# Nanobody substitutions against the CitA PAS domain

The target was the cytoplasmic PAS domain of CitA from *Geobacillus thermodenitrificans*.

Target sequence: GSPEEIGLLYQEKQAILEAIREGIVAINQEGTITMVNQTALKLLGYDNERNVLGTPILQLIPHSRLPEVIRTGQAEYDDEMVLGGETVIADRIPIKNKQGRVIGAVSTFRNK

Starting nanobody, numbered sequentially rather than by an antibody scheme: EVQLVESGGGLVQAGGSLRLSCVASGITISDDWLAWYRQPPGNERDWVATIWKDTKHYADSVKGRFTVSRDNAKNTLYLQMNSLEPEDTATYYCWDLRYRIWGQGTLVTVSS

Here is the predicted structure of the unmutated complex.
Amino acid sequence: GSPEEIGLLYQEKQAILEAIREGIVAINQEGTITMVNQTALKLLGYDNERNVLGTPILQLIPHSRLPEVIRTGQAEYDDEMVLGGETVIADRIPIKNKQGRVIGAVSTFRNK
Amino acid sequence: EVQLVESGGGLVQAGGSLRLSCVASGITISDDWLAWYRQPPGNERDWVATIWKDTKHYADSVKGRFTVSRDNAKNTLYLQMNSLEPEDTATYYCWDLRYRIWGQGTLVTVSS
């Protein structure tokens, strides 16, 4: 696509992420955080994604099951957990490339 | 019974070294996300290191001094601790994410 098309796709993606009221965290194959939205930042107690992006998820969320989704390739739904002192419900989905290989995982967090 | 049992803690002078072991029984840990955490006296449990397959991550405070490793034949997770400082004084716990279990901990005391 053209530079204009690429710019519009990026803006649309960012707008969707910010419109989602649930917390979102994603990791890569190494368990390192690659995506976090404002809702997740608030749950974790951070003002800025710079303090979170690039951090191993088990440093910030010791009981996160996102790494387990990397290991198994199996989604998990409706799992109750504590995040930032709050009880939340987590869904976890593997991110797979065209060959079906797990390249990451994403979690959403919603209030109980 | 499923257990993780830490050993190798003790009293050591600053600048010294210790090697911690975490032996698993009742489960096989060879493919699991494994971690070391530590709890300094009167403080919360802090992340130290994570290992999964060839991926290793370390807290900034221990990088270059601590090495995490595993021996699958012995079903054992290790933490080699060099150049110990008084701030490393803590009870050290191993963690297996797959089974959501902690060991009972081993105390490390580093004297000035």

Nothing was measured at the bench; all structures and effects on binding are computed predictions.

## W52→Y

Binder W52, in CDR2, lay against the target's helical residues I70 and R71. With tyrosine there, predicted affinity increased, and the mutant became the current lead.

Y52 kept R71 but let go of I70, while binder Y37 replaced W95 against target H63. The smaller ring may fit better beside the arginine while still offering it an aromatic face.

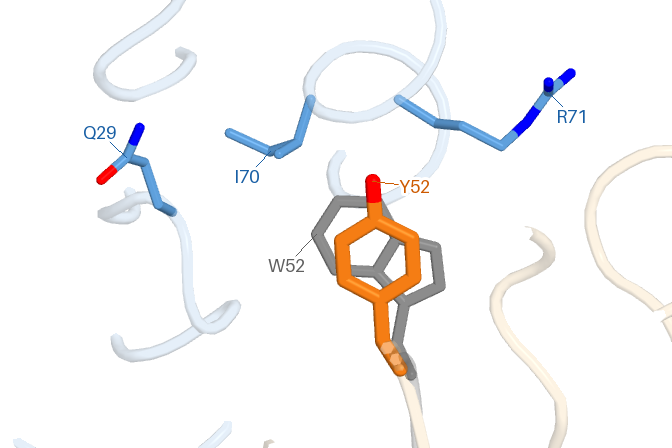
W52→Y near target Q29, I70 and R71, with the old side chain gray, the new one orange and target residues blue. Only one of the repeated predictions is pictured each time, with dashes for its possible hydrogen bonds; some don't hold up in repeat predictions, and the text doesn't count them.

## T55→K

In CDR2, T55 touched target loop residue E30. Lysine was predicted to destabilize the complex strongly, and the lead kept threonine.

K55 still met E30, but binder Y37 lost target P62 and H63. Despite the complementary charge, the long side chain may have shifted the nanobody off its framework contacts.

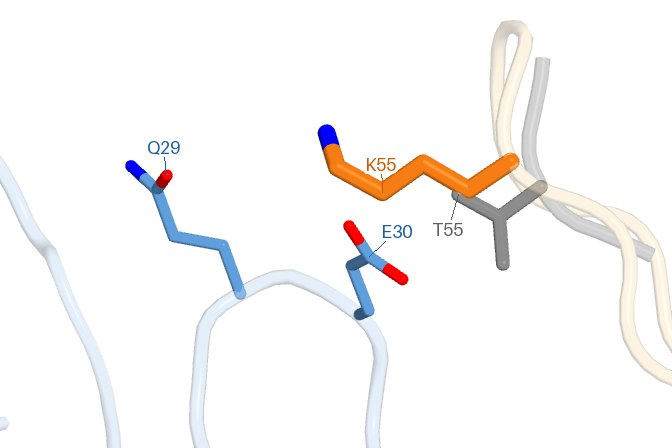
T55→K beside target Q29 and E30.

## L97→N

CDR3 residue L97 rested on target P67, and its backbone hydrogen-bonded to target R65. Predicted affinity increased with asparagine, making this mutant the current lead.

N97 retained P67, reached target L58 and hydrogen-bonded to the backbone of target P62 and S64. A short amide probably suits this loop because it can satisfy exposed backbone groups, which a leucine side chain cannot.

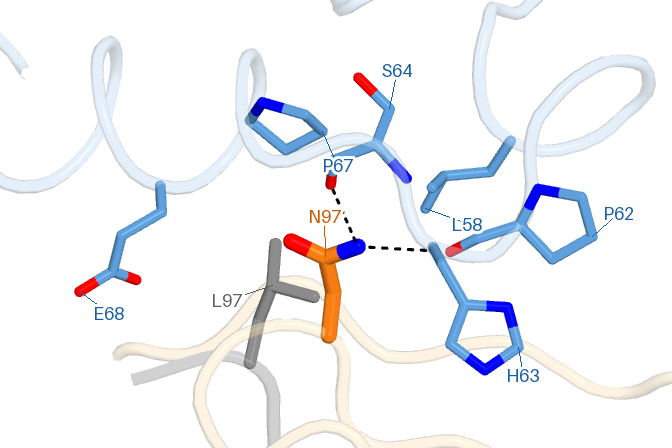
L97→N among target L58, P62, H63, S64, P67 and E68.

## D32→N, W33→F and T55→V

In CDR1, D32 grazed target R71, while W33 covered target E30, G31, L58, P67 and I70 and hydrogen-bonded to the P67 backbone. Binder T55 touched E30. Predicted affinity was essentially unchanged, and the lead stayed.

N32 and V55 made the same contacts as their predecessors. F33 kept G31, P67 and I70 but lost the rest, including the hydrogen bond. New contacts, from binder Y52 to target I70 and binder H57 to target T32, may have compensated.

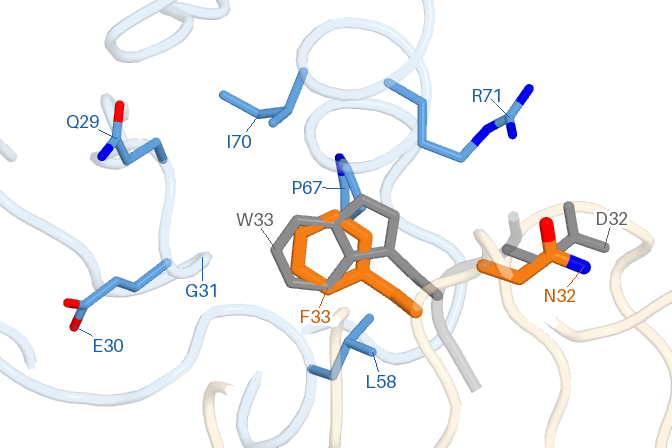
W33→F and D32→N with target Q29, E30, G31, L58, P67, I70 and R71.

## T55→A, N97→Q and R98→Q

Binder T55 met target E30, N97 bonded to the target's P62–S64 loop, and CDR3 residue R98 lay along target E68 and R71. Together, the substitutions sharply decreased predicted affinity and were dropped.

The mutant could not be placed reliably on the target. Glutamine may be too long for the bonds N97 made, but either of the other substitutions could be responsible.

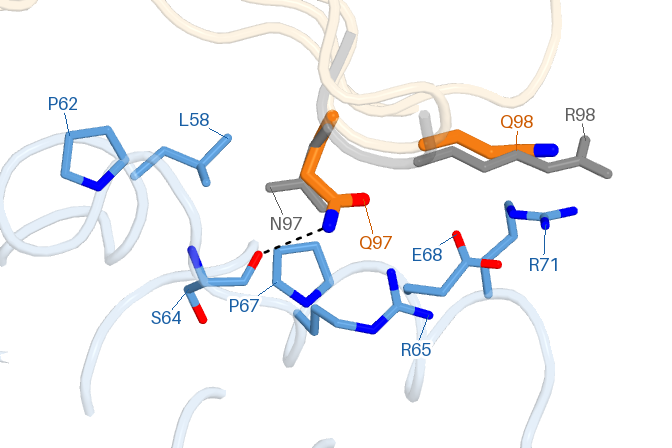
N97→Q and R98→Q with target L58, P62, S64, R65, P67, E68 and R71.

## D31→E, Y52→H and R98→F

All three binder residues approached target R71: D31 marginally from CDR1, Y52 directly, and R98 while also touching E68. The combination was predicted to destabilize the complex greatly and was not kept.

E31 remained peripheral and F98 still met E68 and R71, but H52 had no persistent partner. Binder N97 also lost its bond to target P62. Weaker packing around R71 is plausible, though no substitution was isolated.

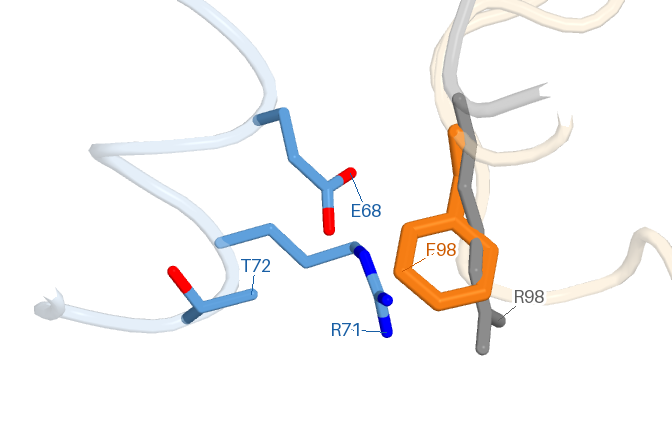
R98→F beside target E68, R71 and T72.

## I29→L, N97→L and R98→P

I29, in CDR1, had no lasting target contact. Binder N97 bonded to target P62 and S64, and R98 touched target E68 and R71. Predicted affinity decreased steeply, leaving the lead in place.

No dependable binding geometry emerged. Leucine undid the earlier gain in hydrogen bonding, and proline may additionally have distorted CDR3.

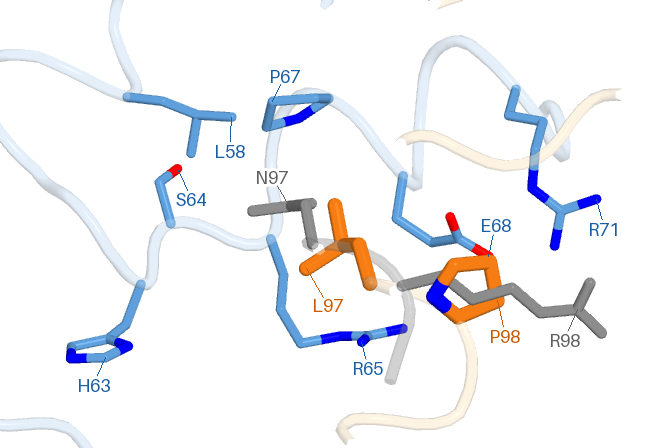
N97→L and R98→P with target L58, H63, S64, R65, P67, E68 and R71.

## D31→A

Binder D31 only brushed target R71. Alanine brought a large decrease in predicted affinity and was discarded.

A31 was similarly marginal, but binder Y52 lost R71. The aspartate's negative charge may have helped hold that arginine in position, which would make it more important than its light contact suggested.

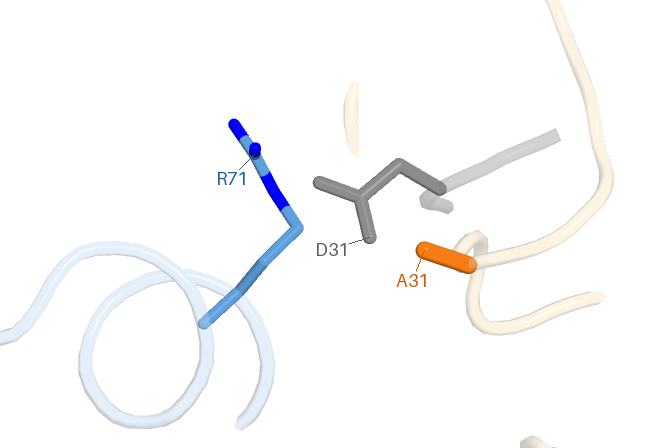
D31→A near target R71.

## I29→L, D32→N and R100→G

Binder I29 made no consistent contact, D32 grazed target R71, and CDR3 residue R100 lay against the like-charged target R65. Predicted affinity held about level, so the lead was retained.

L29 and N32 behaved as before, and G100 no longer engaged the target. The arginine pair seemed dispensable, perhaps because its packing and repulsion roughly cancelled.

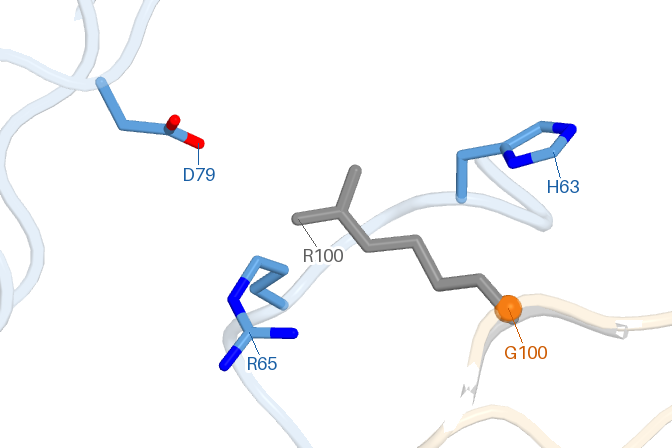
R100→G near target H63, R65 and D79.

## R98→D

Binder R98 lay against target E68 and close to the positive R71. Reversing its charge was predicted to destabilize the complex severely, and arginine stayed.

The model found no convincing placement for this mutant. Aspartate might have attracted R71, but it probably repelled E68 and lacked arginine's reach along the helix.

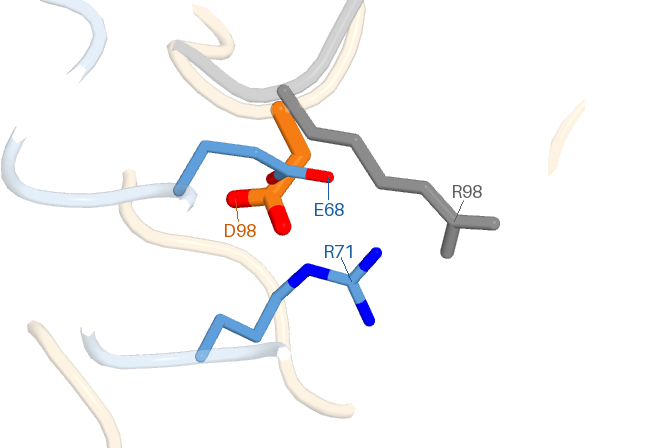
R98→D, laid onto the earlier design's pose, with target E68 and R71.

## Y52→N

The ring of binder Y52 rested against target R71. Predicted affinity decreased greatly with asparagine, which was not carried forward.

N52 merely skimmed target Q29. Binder W33 lost target I70 and its bond to P67, and R98 lost target E68. Taken with the tryptophan and histidine mutants, this suggested that a tyrosine-sized ring best supports the surrounding contacts.

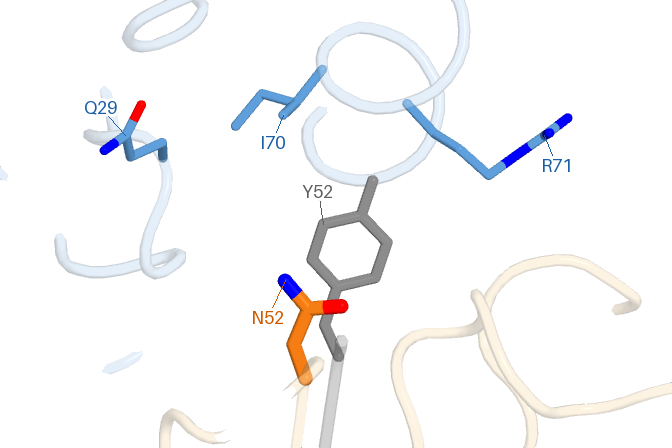
Y52→N with target Q29, I70 and R71.

## H57→P

In CDR2, H57 touched target loop residues E30 and P56. Proline was predicted to destabilize the complex substantially, and the lead was unchanged.

P57 met target L58 and Q59 instead, while binder Y52 lost target R71 and N97 lost L58. Proline's rigid backbone may have reshaped CDR2 and displaced the nanobody.

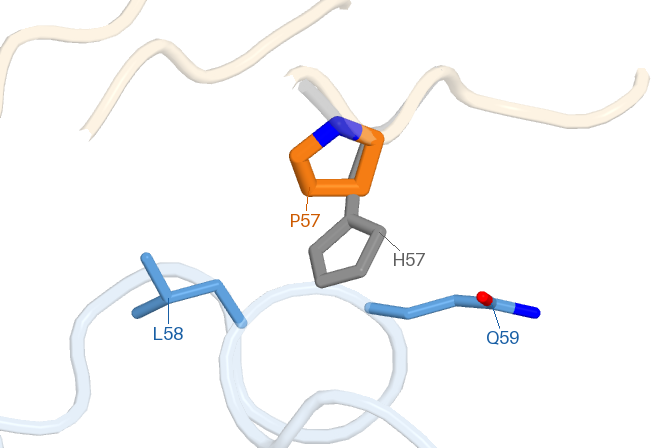
H57→P with target L58 and Q59, the old binder laid onto the new pose.

## W95→L

W95, at the base of CDR3, lay against target P62 and H63 and hydrogen-bonded to the P62 backbone. Leucine made little difference to predicted affinity, and the lead kept tryptophan.

L95 touched only P62. However, binder R100 reached H63, and R98 gained a salt bridge to target E68 and a backbone bond to target R65. These gains may have offset the missing indole.

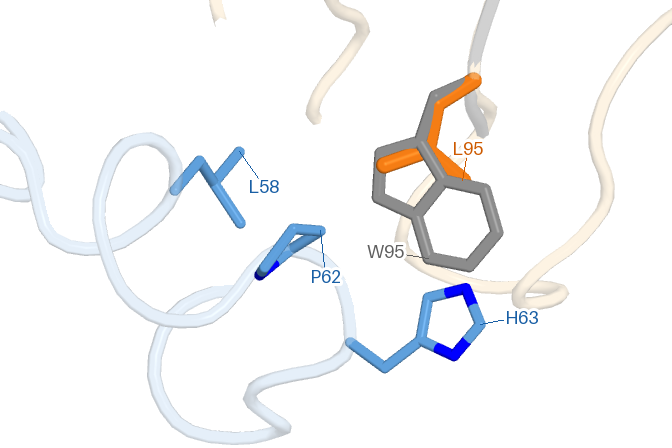
W95→L with target L58, P62 and H63.

## D31→E, H57→E and R100→Q

Binder D31 sat at the edge of target R71, H57 met target E30 and P56, and R100 adjoined target R65. A large decrease in predicted affinity ruled this mutant out.

Its position on the target was uncertain. Repulsion between binder E57 and target E30 was one possible cause, but could not be separated from the other changes.

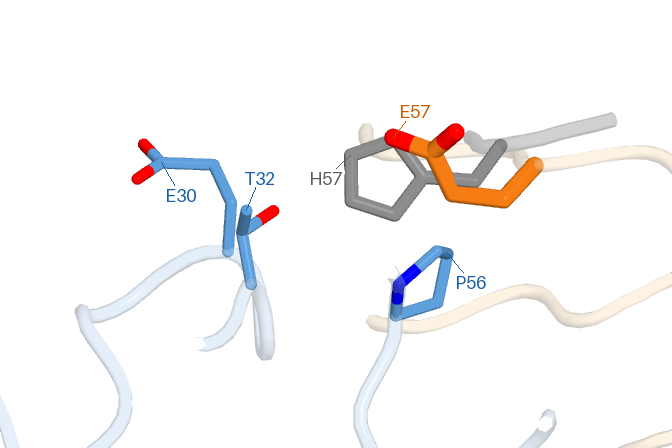
H57→E near target E30, T32 and P56.

## T50→I, N97→L and R98→S

CDR2 residue T50 grazed target L58, while binder N97 bonded to the target's P62–S64 loop and R98 lay along E68 and R71. The set was predicted to destabilize the complex heavily and was abandoned.

I50 pressed against L58, and S98 hydrogen-bonded to E68 and R71. L97 kept L58 and P67 but lost the loop hydrogen bonds, and binder W95 no longer lay against P62. The new contacts apparently did not repay these losses.

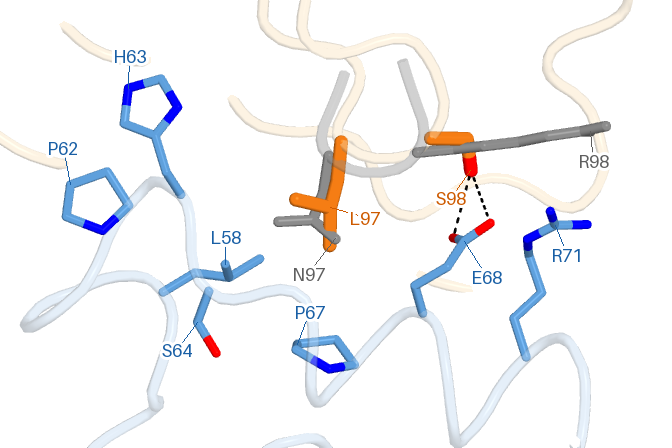
N97→L and R98→S with target L58, P62, H63, S64, P67, E68 and R71.

## K53→R, H57→Q and R100→G

CDR2 residue K53 had no regular partner, binder H57 touched target E30 and P56, and R100 faced target R65. This combination was predicted to stabilize the complex and became the current lead.

Q57 kept P56 and hydrogen-bonded to the E30 backbone and to target strand residue T32. R53 only brushed target R71, and G100 made no lasting contact. The neutral amide's bonds are a plausible explanation, since R100→G had appeared in a level mutant, but no substitution was tested alone.

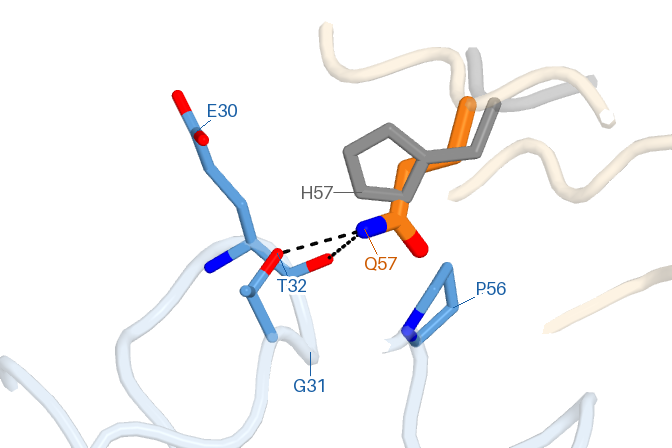
H57→Q with target E30, G31, T32 and P56.

## D32→L

Binder D32 lay at the fringe of target R71. With leucine, predicted affinity decreased sharply, so aspartate was kept.

L32 pressed on R71, and binder D31 lost the salt bridge it made to that arginine in the current lead. Binder W95 also lost its bond to target P62. Because asparagine had been tolerated in combinations, hydrophobic bulk seemed a likelier problem than lost charge.

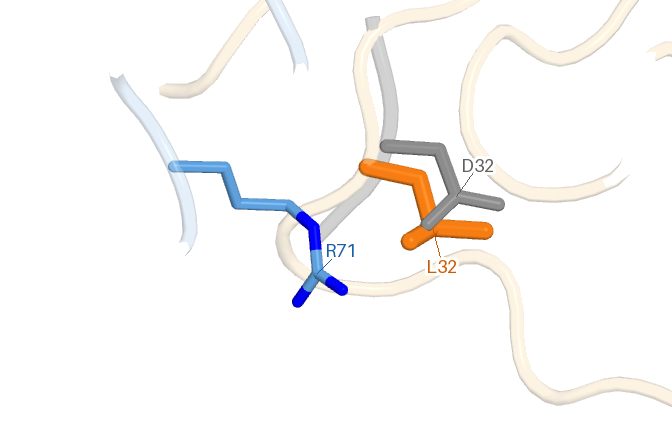
D32→L beside target R71.

## T50→W

Binder T50 lightly touched target L58. Tryptophan decreased predicted affinity and was not adopted.

W50 met target E30, while binder W47 lost L58 and Q57 lost target P56. The large ring probably crowded its neighbors.

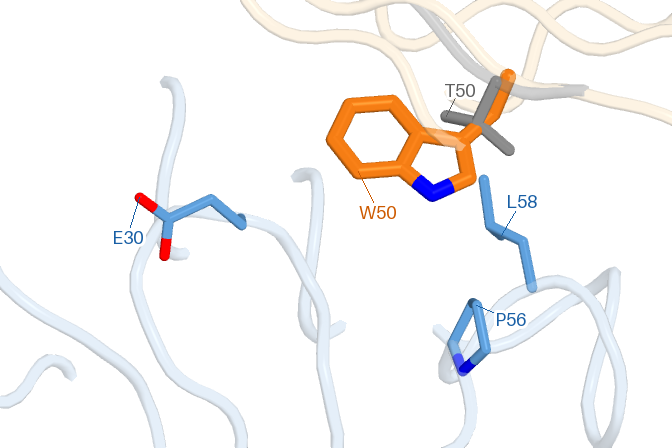
T50→W with target E30, P56 and L58.

## The final design and the target's preferences

The best design carried W52→Y, K53→R, H57→Q, L97→N and R100→G. Its predicted affinity was far higher than that of the starting nanobody, and its interface was modelled with confidence.

Final sequence: EVQLVESGGGLVQAGGSLRLSCVASGITISDDWLAWYRQPPGNERDWVATIYRDTKQYADSVKGRFTVSRDNAKNTLYLQMNSLEPEDTATYYCWDNRYGIWGQGTLVTVSS

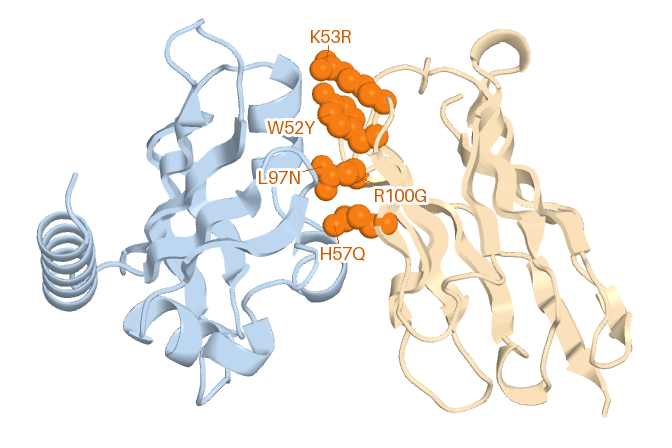
The final complex, with the target pale blue, the binder pale orange and side chains that differ from the start as orange spheres.

Around target R71, the predictions favor a salt-bridging aspartate at binder position 31, a small polar residue at 32 and tyrosine at 52. They also favor arginine at 98, spanning target E68 and R71 despite the nearby like charge; every mutant that replaced it fared much worse, although only aspartate was tried alone.

Exposed target backbone appears to suit neutral amides: asparagine at binder position 97 for P62 and S64 and, less certainly, glutamine at 57 for E30 and the neighboring T32. Aromatic binder residues supply much of the remaining surface, with W33 over target P67 and I70, framework Y37 and W47 across target P56–P62, and W95 on P62 and H63. Leucine was tolerated at 95, as were phenylalanine at 33 and glycine at 100 within combinations.

The predictions favor compact side chains such as threonine at binder positions 50 and 55. They argue against alanine at 31, leucine at 32, tryptophan at 50, asparagine at 52, lysine at 55, proline at 57 and aspartate at 98.